The starting design was a helical minibinder of 63 residues, modelled against a helical face of PhoU, a phosphate transport accessory protein from Desulfovibrionaceae. All structures and outcomes described here were computed, and none was measured experimentally.

Target sequence: METHFHRELQKLRLTILEMAAHATTAIEDATTALIRRDVDLASKVVAGDRHINALECDVDERSLRLIALDQPMAVDLRSIVATMRLSMDLERIGDESSNIARYARFLAERPKLSGLEGLEQLTGHAVGMARKAIDSFRNGDPGSAREVLVLDRRCNEIERETRAGFMEMMRKDGDTVERALHAIFAARSLERVGDLSTNIAESVIFIEEGLNIKHSCPQKV

Starting binder sequence: SEDNMTFEERAEYLTDILSDIFEDAGYSDDTFDAVEDGVQRAYEEYGEDATIVDVLEFILPVV

Structure prediction before any mutation:
């Protein structure tokens, strides 16, 4: 189909794919900076956050213009709404990556904490969820998207265990309080990346299958 | 510890320190109120025996 509307939808998809590439790099670099204590890499992540924000604004403006001027049919409106949700979720992954990078800098400037095994596990799980969600969008693959939804429970469990470990560390050694709290902040941001990855996965399923599983009747498995 | 502080002065001091930590970490908008409430609730429950962890257990769920 050659309509102006469908050409504009394809341009929006390309912008979403650009945002997805930046979000992936941001979360990968932020978590690498956190684990390797790489201040320069963390600063790069913080500096790069503005680009994703600009792309989201562009997506929002173009999406609203399409709705207002082209009076899209229900199927096409579904695509625009899903695109706007995706851009928002990807921008929020960028924001959380920037937060993680700030925590990474804070921690790297201070004596190294012990007990980071839980946090390292959480980085791998949350980054894996984000990659899988983004790949499911890129490939139009709702099967891979459903796998992301299954992974979310484990992400929450790892975050909870990691937080409990740092809380116990603070109990035993008051000198660790500020550092352990920043590690907890990083863990919370990673869990939010996991949650945002499920939002992306739900949008992929919505686009590909016409199911809105986010807000009305969540599938009980 | 703050040996020369009253109980109320210690609560205010802790609220200020925790608020600064949360604000620096990006929890800026309503953080002071949540931190102040969490400190107050921990001291009401545990008194002078309240630990920093007891306080954080009241703060973290609401920020």
């Amino acid at each position: 189909m050659e309509t102006h509307f469908h050409r504009e939808l394809q341009k929006l998809r390309l912008t979403i794919l650009e945002m997805a590439a930046h979000a992936t790099t941001a979360i990968e670099d932020a978590t690498t900076a956190l684990i390797r204590r790489d201040v320069d890499l963390a600063s790069k992540v913080v500096a790069g956050d503005r680009h994703i924000n600009a792309l989201e604004c562009d997506v929002d403006e173009r999406s609203l213009r399409l709705i207002a001027l082209d009076q899209p049919m229900a199927v096409d409106l579904r695509s625009i709404v899903a695109t706007m949700r995706l851009s928002m979720d990807l921008e929020r992954i960028g924001d959380e990556s920037s937060n993680i990078a700030r925590y990474a800098r804070f921690l790297a400037e201070r004596p190294k904490l012990s007990g980071l095994e839980g946090l390292e596990q959480l980085t791998g799980h949350a980054v894996g969820m984000a990659r899988k969600a983004i790949d499911s969008f890129r490939n139009g693959d709702p099967g891979s998207a459903r796998e992301v939804l299954v992974l979310d429970r484990r992400c929450n469990e790892i975050e909870r265990e990691t937080r409990a470990g740092f809380m116990e560390m603070m109990r035993k050694d008051g000198d660790t309080v500020e550092r352990a709290l920043h590690a907890i902040f990083a863990a919370r941001s990673l869990e939010r990346v996991g949650d945002l990855s499920t939002n992306i996965a739900e949008s992929v399923i919505f686009i590909e299958e016409g199911l809105n599983i986010k807000h009305s009747c969540p599938q009980k498995v | 510890s703050e040996d020369n502080m009253t109980f109320e002065e210690r609560a205010e001091y802790l609220t200020d320190i925790l608020s600064d930590i949360f604000e620096d970490a990006g929890y800026s908008d309503d953080t002071f109120d949540a931190v102040e409430d969490g400190v107050q609730r921990a001291y009401e429950e545990y008194g002078e025996d309240a630990t920093i962890v007891d306080v954080l257990e009241f703060i973290l769920p609401v920020v």

From the binder's first helix, Ile21 and Phe22 covered target Leu181 and Phe185, while Ala25 lay against target Tyr103 and Phe185. From its third helix, Ile52, Val53, Leu56, Glu57 and Leu60 spanned a largely nonpolar patch formed by target Met167, Met170, Arg171, Val177 and Leu181. Target Arg188 was hydrogen-bonded to binder Tyr27 and to the backbone of Leu60 and Val63. Each candidate below carried substitutions in the binder and was compared with the running best.

Thr51Asn/Val63Ala was predicted to weaken binding greatly. Both were loop positions: Thr51 had no lasting target contact, and Val63 reached target Arg188 through its backbone, which alanine could also supply. The candidate could not be placed reliably on the target, a result these contacts did not explain.

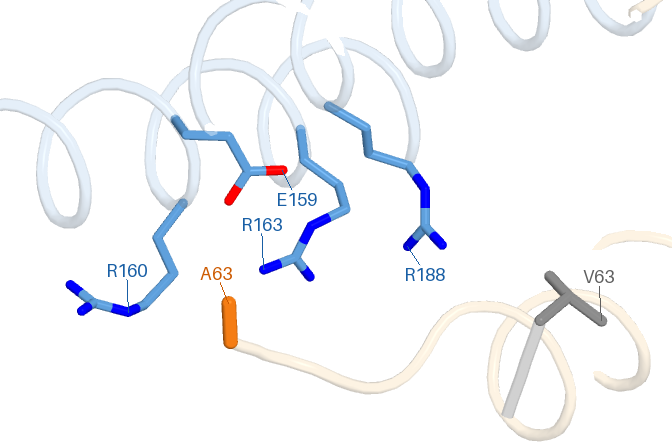
Val63Ala is overlaid on the earlier pose near target Glu159, Arg160, Arg163 and Arg188, with the old side chain gray, the new one orange and target residues blue. These views use one predicted model apiece and draw its polar contacts as dashes; some don't hold up in repeat predictions, and the text doesn't count them.

Tyr27Ile/Val53Gly was predicted to be harmful. Tyr27 had rested on target Phe185 while bonding to Arg188, and Val53 had covered target Met167, Met170 and Arg171. No dependable pose emerged. Isoleucine lacks the ring and hydroxyl, while glycine removes nonpolar surface and tends to loosen helices, so either could have contributed.

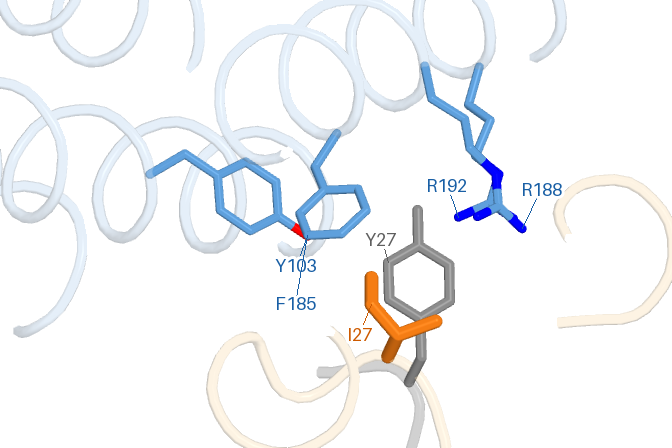
Tyr27Ile is shown with target Tyr103, Phe185, Arg188 and Arg192.

With Glu2Leu/Ile17Leu, computed binding went up. Neither position, in the N-terminal loop and first helix respectively, engaged the target steadily before or after. An indirect effect was possible, since leucine favors helices more than isoleucine does, but neither substitution was tested alone. Both were carried forward.

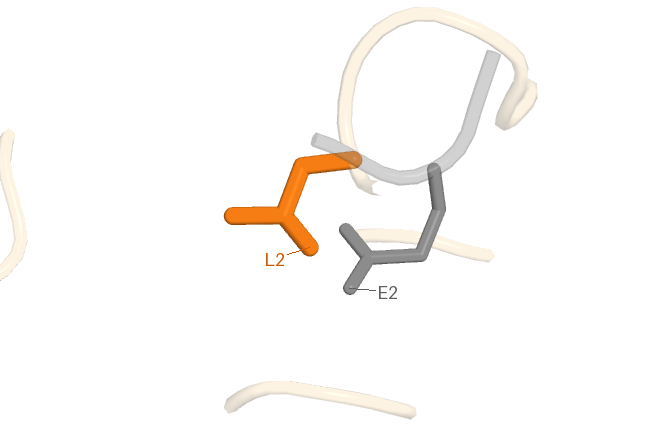
Glu2Leu is shown with no target residue near enough to draw.

Val53Ile/Glu57Gln was predicted to bind far more weakly. Val53 had fitted against the target methionines, and Glu57 in the running best touched target Met167 and formed a salt bridge with Arg171. The candidate's placement was uncertain, perhaps because the larger isoleucine crowded the patch; glutamine also gave up the charge pairing.

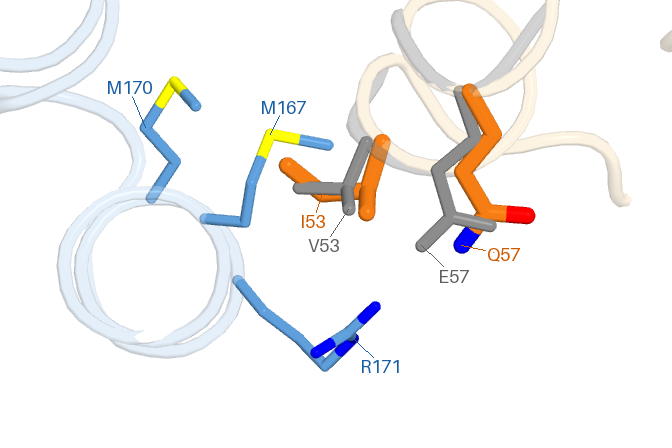
Val53Ile/Glu57Gln is shown beside target Met167, Met170 and Arg171.

Leu56Trp/Val63Thr sent computed binding sharply down. Leu56 had sat centrally among target Met167, Met170 and Leu181, and the Val63 backbone had bonded to target Arg188. No convincing complex remained. The indole may have been too bulky for a site that accommodated leucine, although a cost from threonine could not be excluded.

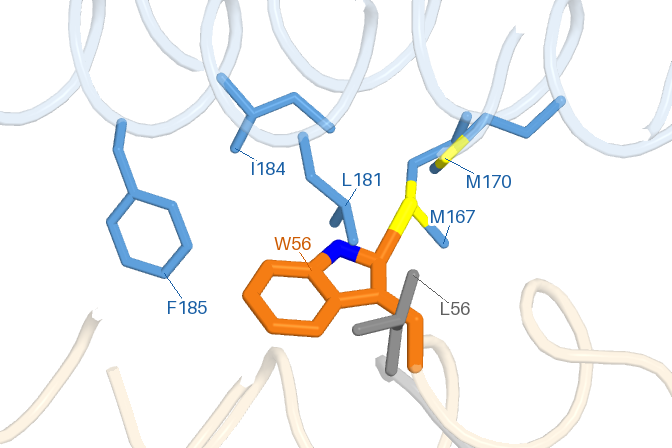
Leu56Trp is shown among target Met167, Met170, Leu181, Ile184 and Phe185.

Ala25Leu/Val53Leu was predicted to be very harmful. Ala25 had touched target Phe185 and come close enough for a backbone hydrogen bond to Tyr103, while Val53 met the methionine patch. Longer side chains at such close approaches might have held the helices off the target, consistent with the lack of a reliable pose.

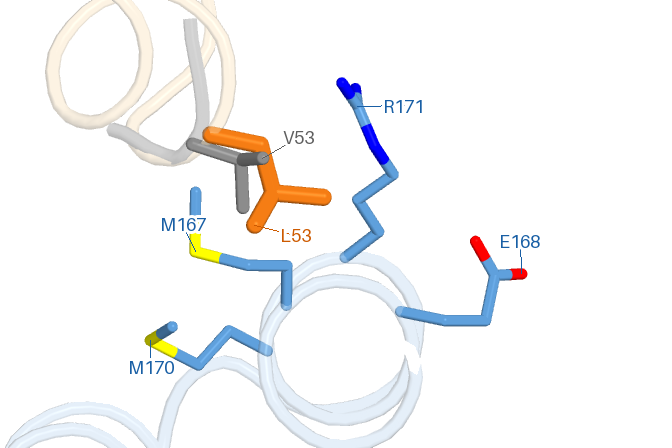
Val53Leu is overlaid on the earlier pose beside target Met167, Glu168, Met170 and Arg171.

Leu56Asp/Leu60Phe was expected to weaken binding substantially. Both leucines had leaned on target Met167, with Leu60 also against target Arg188, and the candidate found no well-defined position. Burying aspartate's charge among nonpolar side chains was a likely penalty, and the rigid phenyl ring may have fitted poorly too.

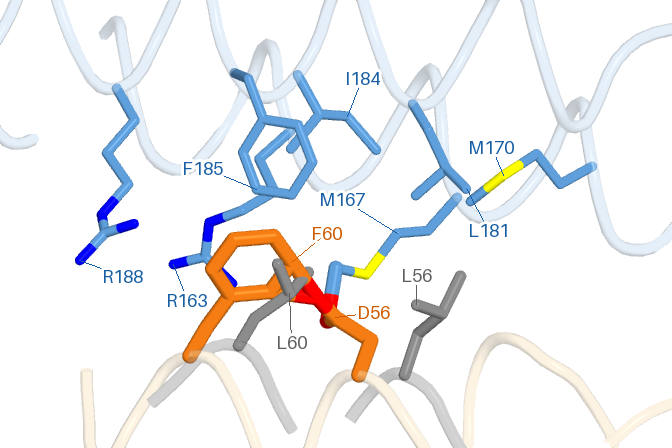
Leu56Asp/Leu60Phe is shown with target Arg163, Met167, Met170, Leu181, Ile184, Phe185 and Arg188.

For Leu60Met/Val63Tyr, computed binding fell steeply. Both original residues had made backbone hydrogen bonds to target Arg188, and the new contacts could not be established. Such bonds depend on chain positioning, which a flexible methionine or a large terminal tyrosine might have disturbed.

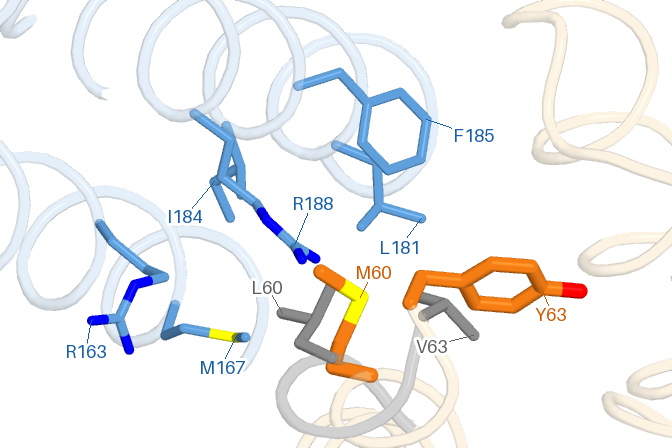
Leu60Met/Val63Tyr is shown with target Arg163, Met167, Leu181, Ile184, Phe185 and Arg188.

Phe32Val/Ala34Ile was predicted to be harmless, with binding about unchanged. These second-helix positions had no persistent target contact in either design, which probably explained the tolerance. Elsewhere, binder Leu60 stopped packing against target Arg188. The substitutions were not retained.

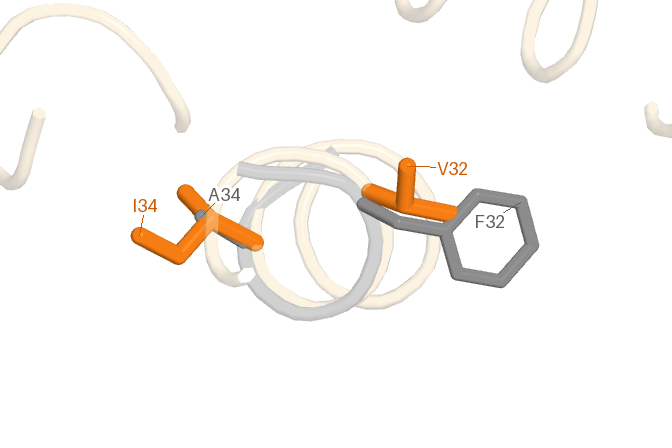
Phe32Val/Ala34Ile is shown with no target residue within drawing range.

Ile21Leu/Asp54Glu was predicted to bind much more weakly. Ile21 had nestled against target Glu178, Leu181 and Phe185, whereas Asp54 in the third helix had no regular partner. The candidate lacked a trustworthy pose, suggesting that isoleucine's branching mattered, although the two effects were not separated.

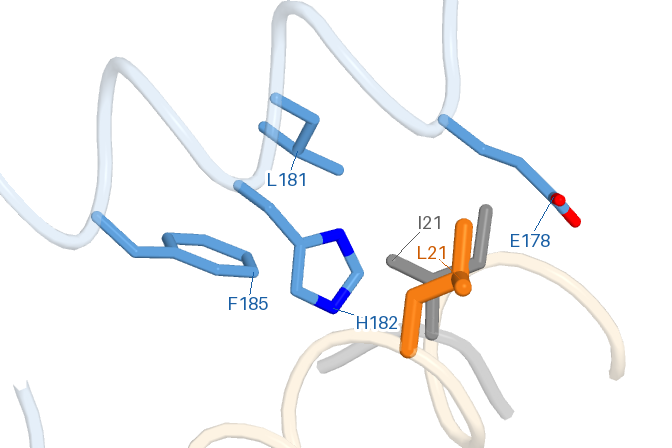
Ile21Leu is shown beside target Glu178, Leu181, His182 and Phe185.

Tyr27Phe/Tyr43Phe was predicted to strengthen binding. Phe27 kept a ring against target Phe185 but lost the hydrogen bond to Arg188, and position 43 in the second helix stayed out of the interface. Binder Ile21 and Leu60 also lost their packing against target Phe185 and Arg188 respectively, and Ala25 lost its bond to target Tyr103. The contacts therefore did not explain the gain, though the Tyr27 hydroxyl appeared dispensable. This candidate became the running best.

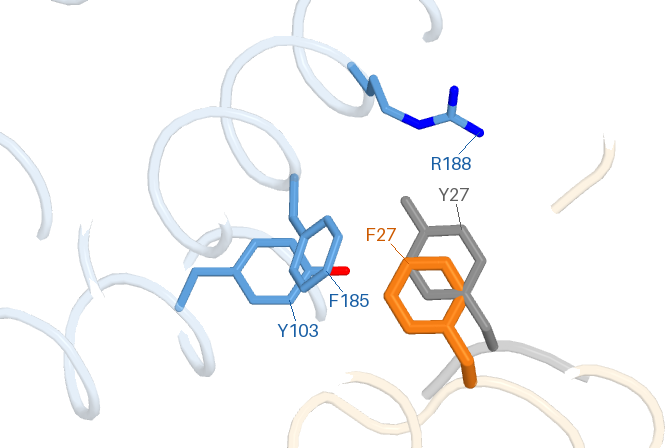
Tyr27Phe is shown with target Tyr103, Phe185 and Arg188.

Asp24Asn/Ser28Pro was predicted to be helpful. Asp24 in the first helix had placed a negative charge near target Glu178, whereas neutral Asn24 made no steady contact. Relief of repulsion was a plausible cause. Position 28 had no stable target partner either way, but proline may have stiffened its loop. Both substitutions were kept.

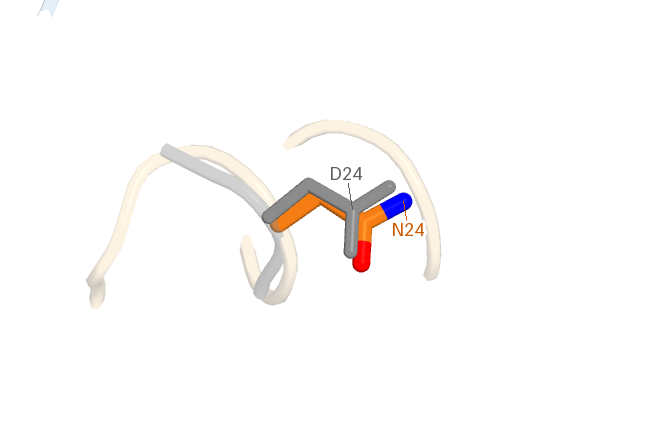
Asp24Asn is shown with no target residue close enough to include.

With Ile21Arg/Val53Trp, computed binding dropped markedly. Ile21 had contacted target Glu178 and Leu181, and Val53 had contacted target Met167 and Arg171. Although arginine could in principle pair with Glu178, no credible arrangement was found. Both replacements were probably too large for sites occupied by compact, branched residues.

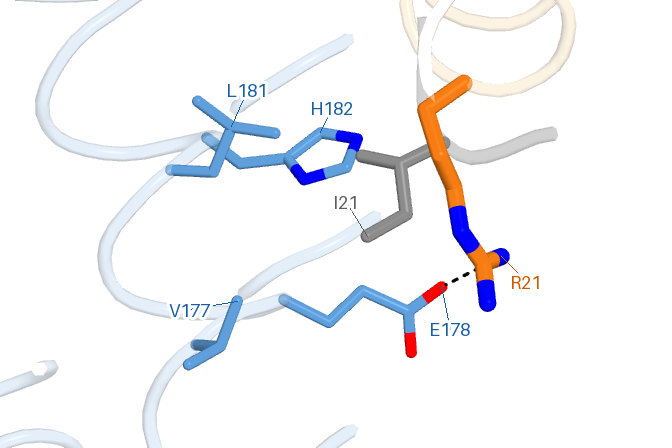
Ile21Arg is shown near target Val177, Glu178, Leu181 and His182.

Phe7Ala/Glu57Asn was predicted to bind more tightly. Position 7 in the first helix remained outside the interface, and Asn57 only grazed target Met167, on which glutamate had rested. Binder Ile52 gained packing against target Met170, and Leu60 regained it against target Arg188, so the third helix may have settled more favorably. The pair entered the running best.

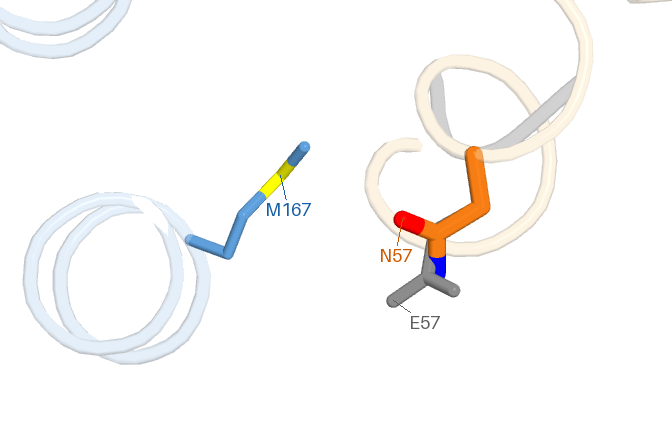
Glu57Asn is shown beside target Met167.

Phe22Met/Phe27Leu was predicted to be strongly harmful. Both phenylalanines had pressed against target Phe185, and both replacements still did. Contact alone thus seemed insufficient: flat aromatic rings may have matched Phe185 better, or better supported the binder's own fold.

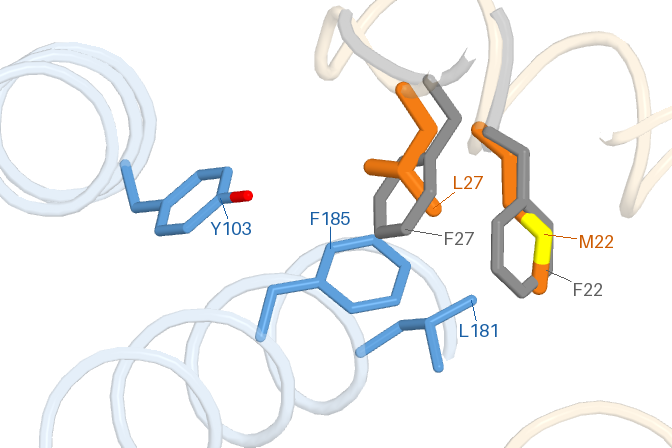
Phe22Met/Phe27Leu is shown with target Tyr103, Leu181 and Phe185.

Ile21Tyr/Thr51Val lowered computed binding greatly. Tyr21 kept contact with target Glu178 and Leu181 but exchanged Phe185 for Val177, while position 51 merely brushed target Arg171 before and after. Binder Val53 gained target Met170 as Ile52 lost it, and Leu60 shifted its packing from target Arg188 to Met167. The larger tyrosine may have nudged the binder out of register.

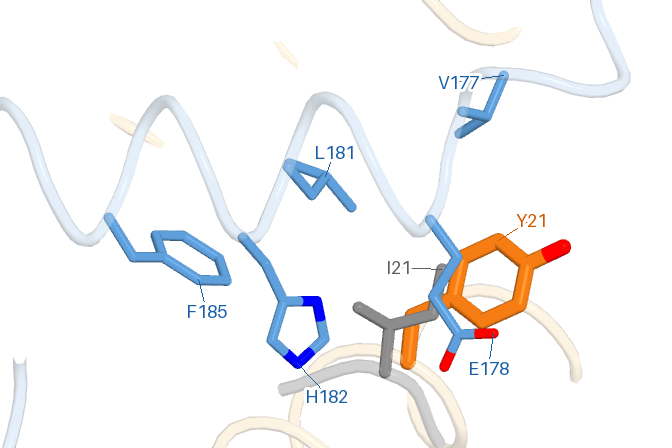
Ile21Tyr is shown among target Val177, Glu178, Leu181, His182 and Phe185.

The best design overall carried Glu2Leu/Phe7Ala/Ile17Leu/Asp24Asn/Tyr27Phe/Ser28Pro/Tyr43Phe/Glu57Asn. It was predicted to bind far more tightly than the starting design, and its interface was modelled with confidence.

Final binder sequence: SLDNMTAEERAEYLTDLLSDIFENAGFPDDTFDAVEDGVQRAFEEYGEDATIVDVLNFILPVV

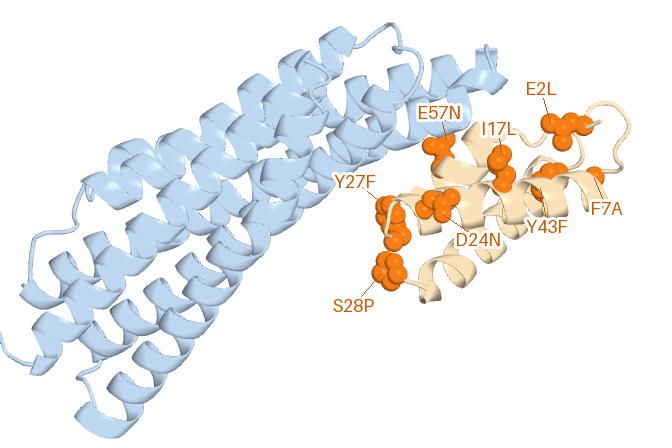
The final complex is shown with the target pale blue, the binder pale orange and side chains differing from the start as orange spheres.

Taken together, the predictions favored closely fitted aliphatic side chains on the target's nonpolar face: binder Ile21 against Glu178, Leu181 and Phe185, and binder Ile52, Val53 and Leu56 across the patch around Met167 and Met170. Target Phe185 was best served by phenylalanines at binder positions 22 and 27, alongside a small Ala25, which in the final model also touched target His182 and made a backbone hydrogen bond to Arg102. Binder Leu60 and Val63 held target Arg188 through their backbone.

At the rim, the predictions favored neutral residues at binder positions 24 and 57, avoiding an acid beside target Glu178. They disfavored added bulk or altered branching at 21 and 53, glycine at 53, charge or a large ring at 56, loss of the aromatic pair, and replacement of Leu60 or Val63. Because substitutions always came in pairs, these preferences for individual positions remained inferences.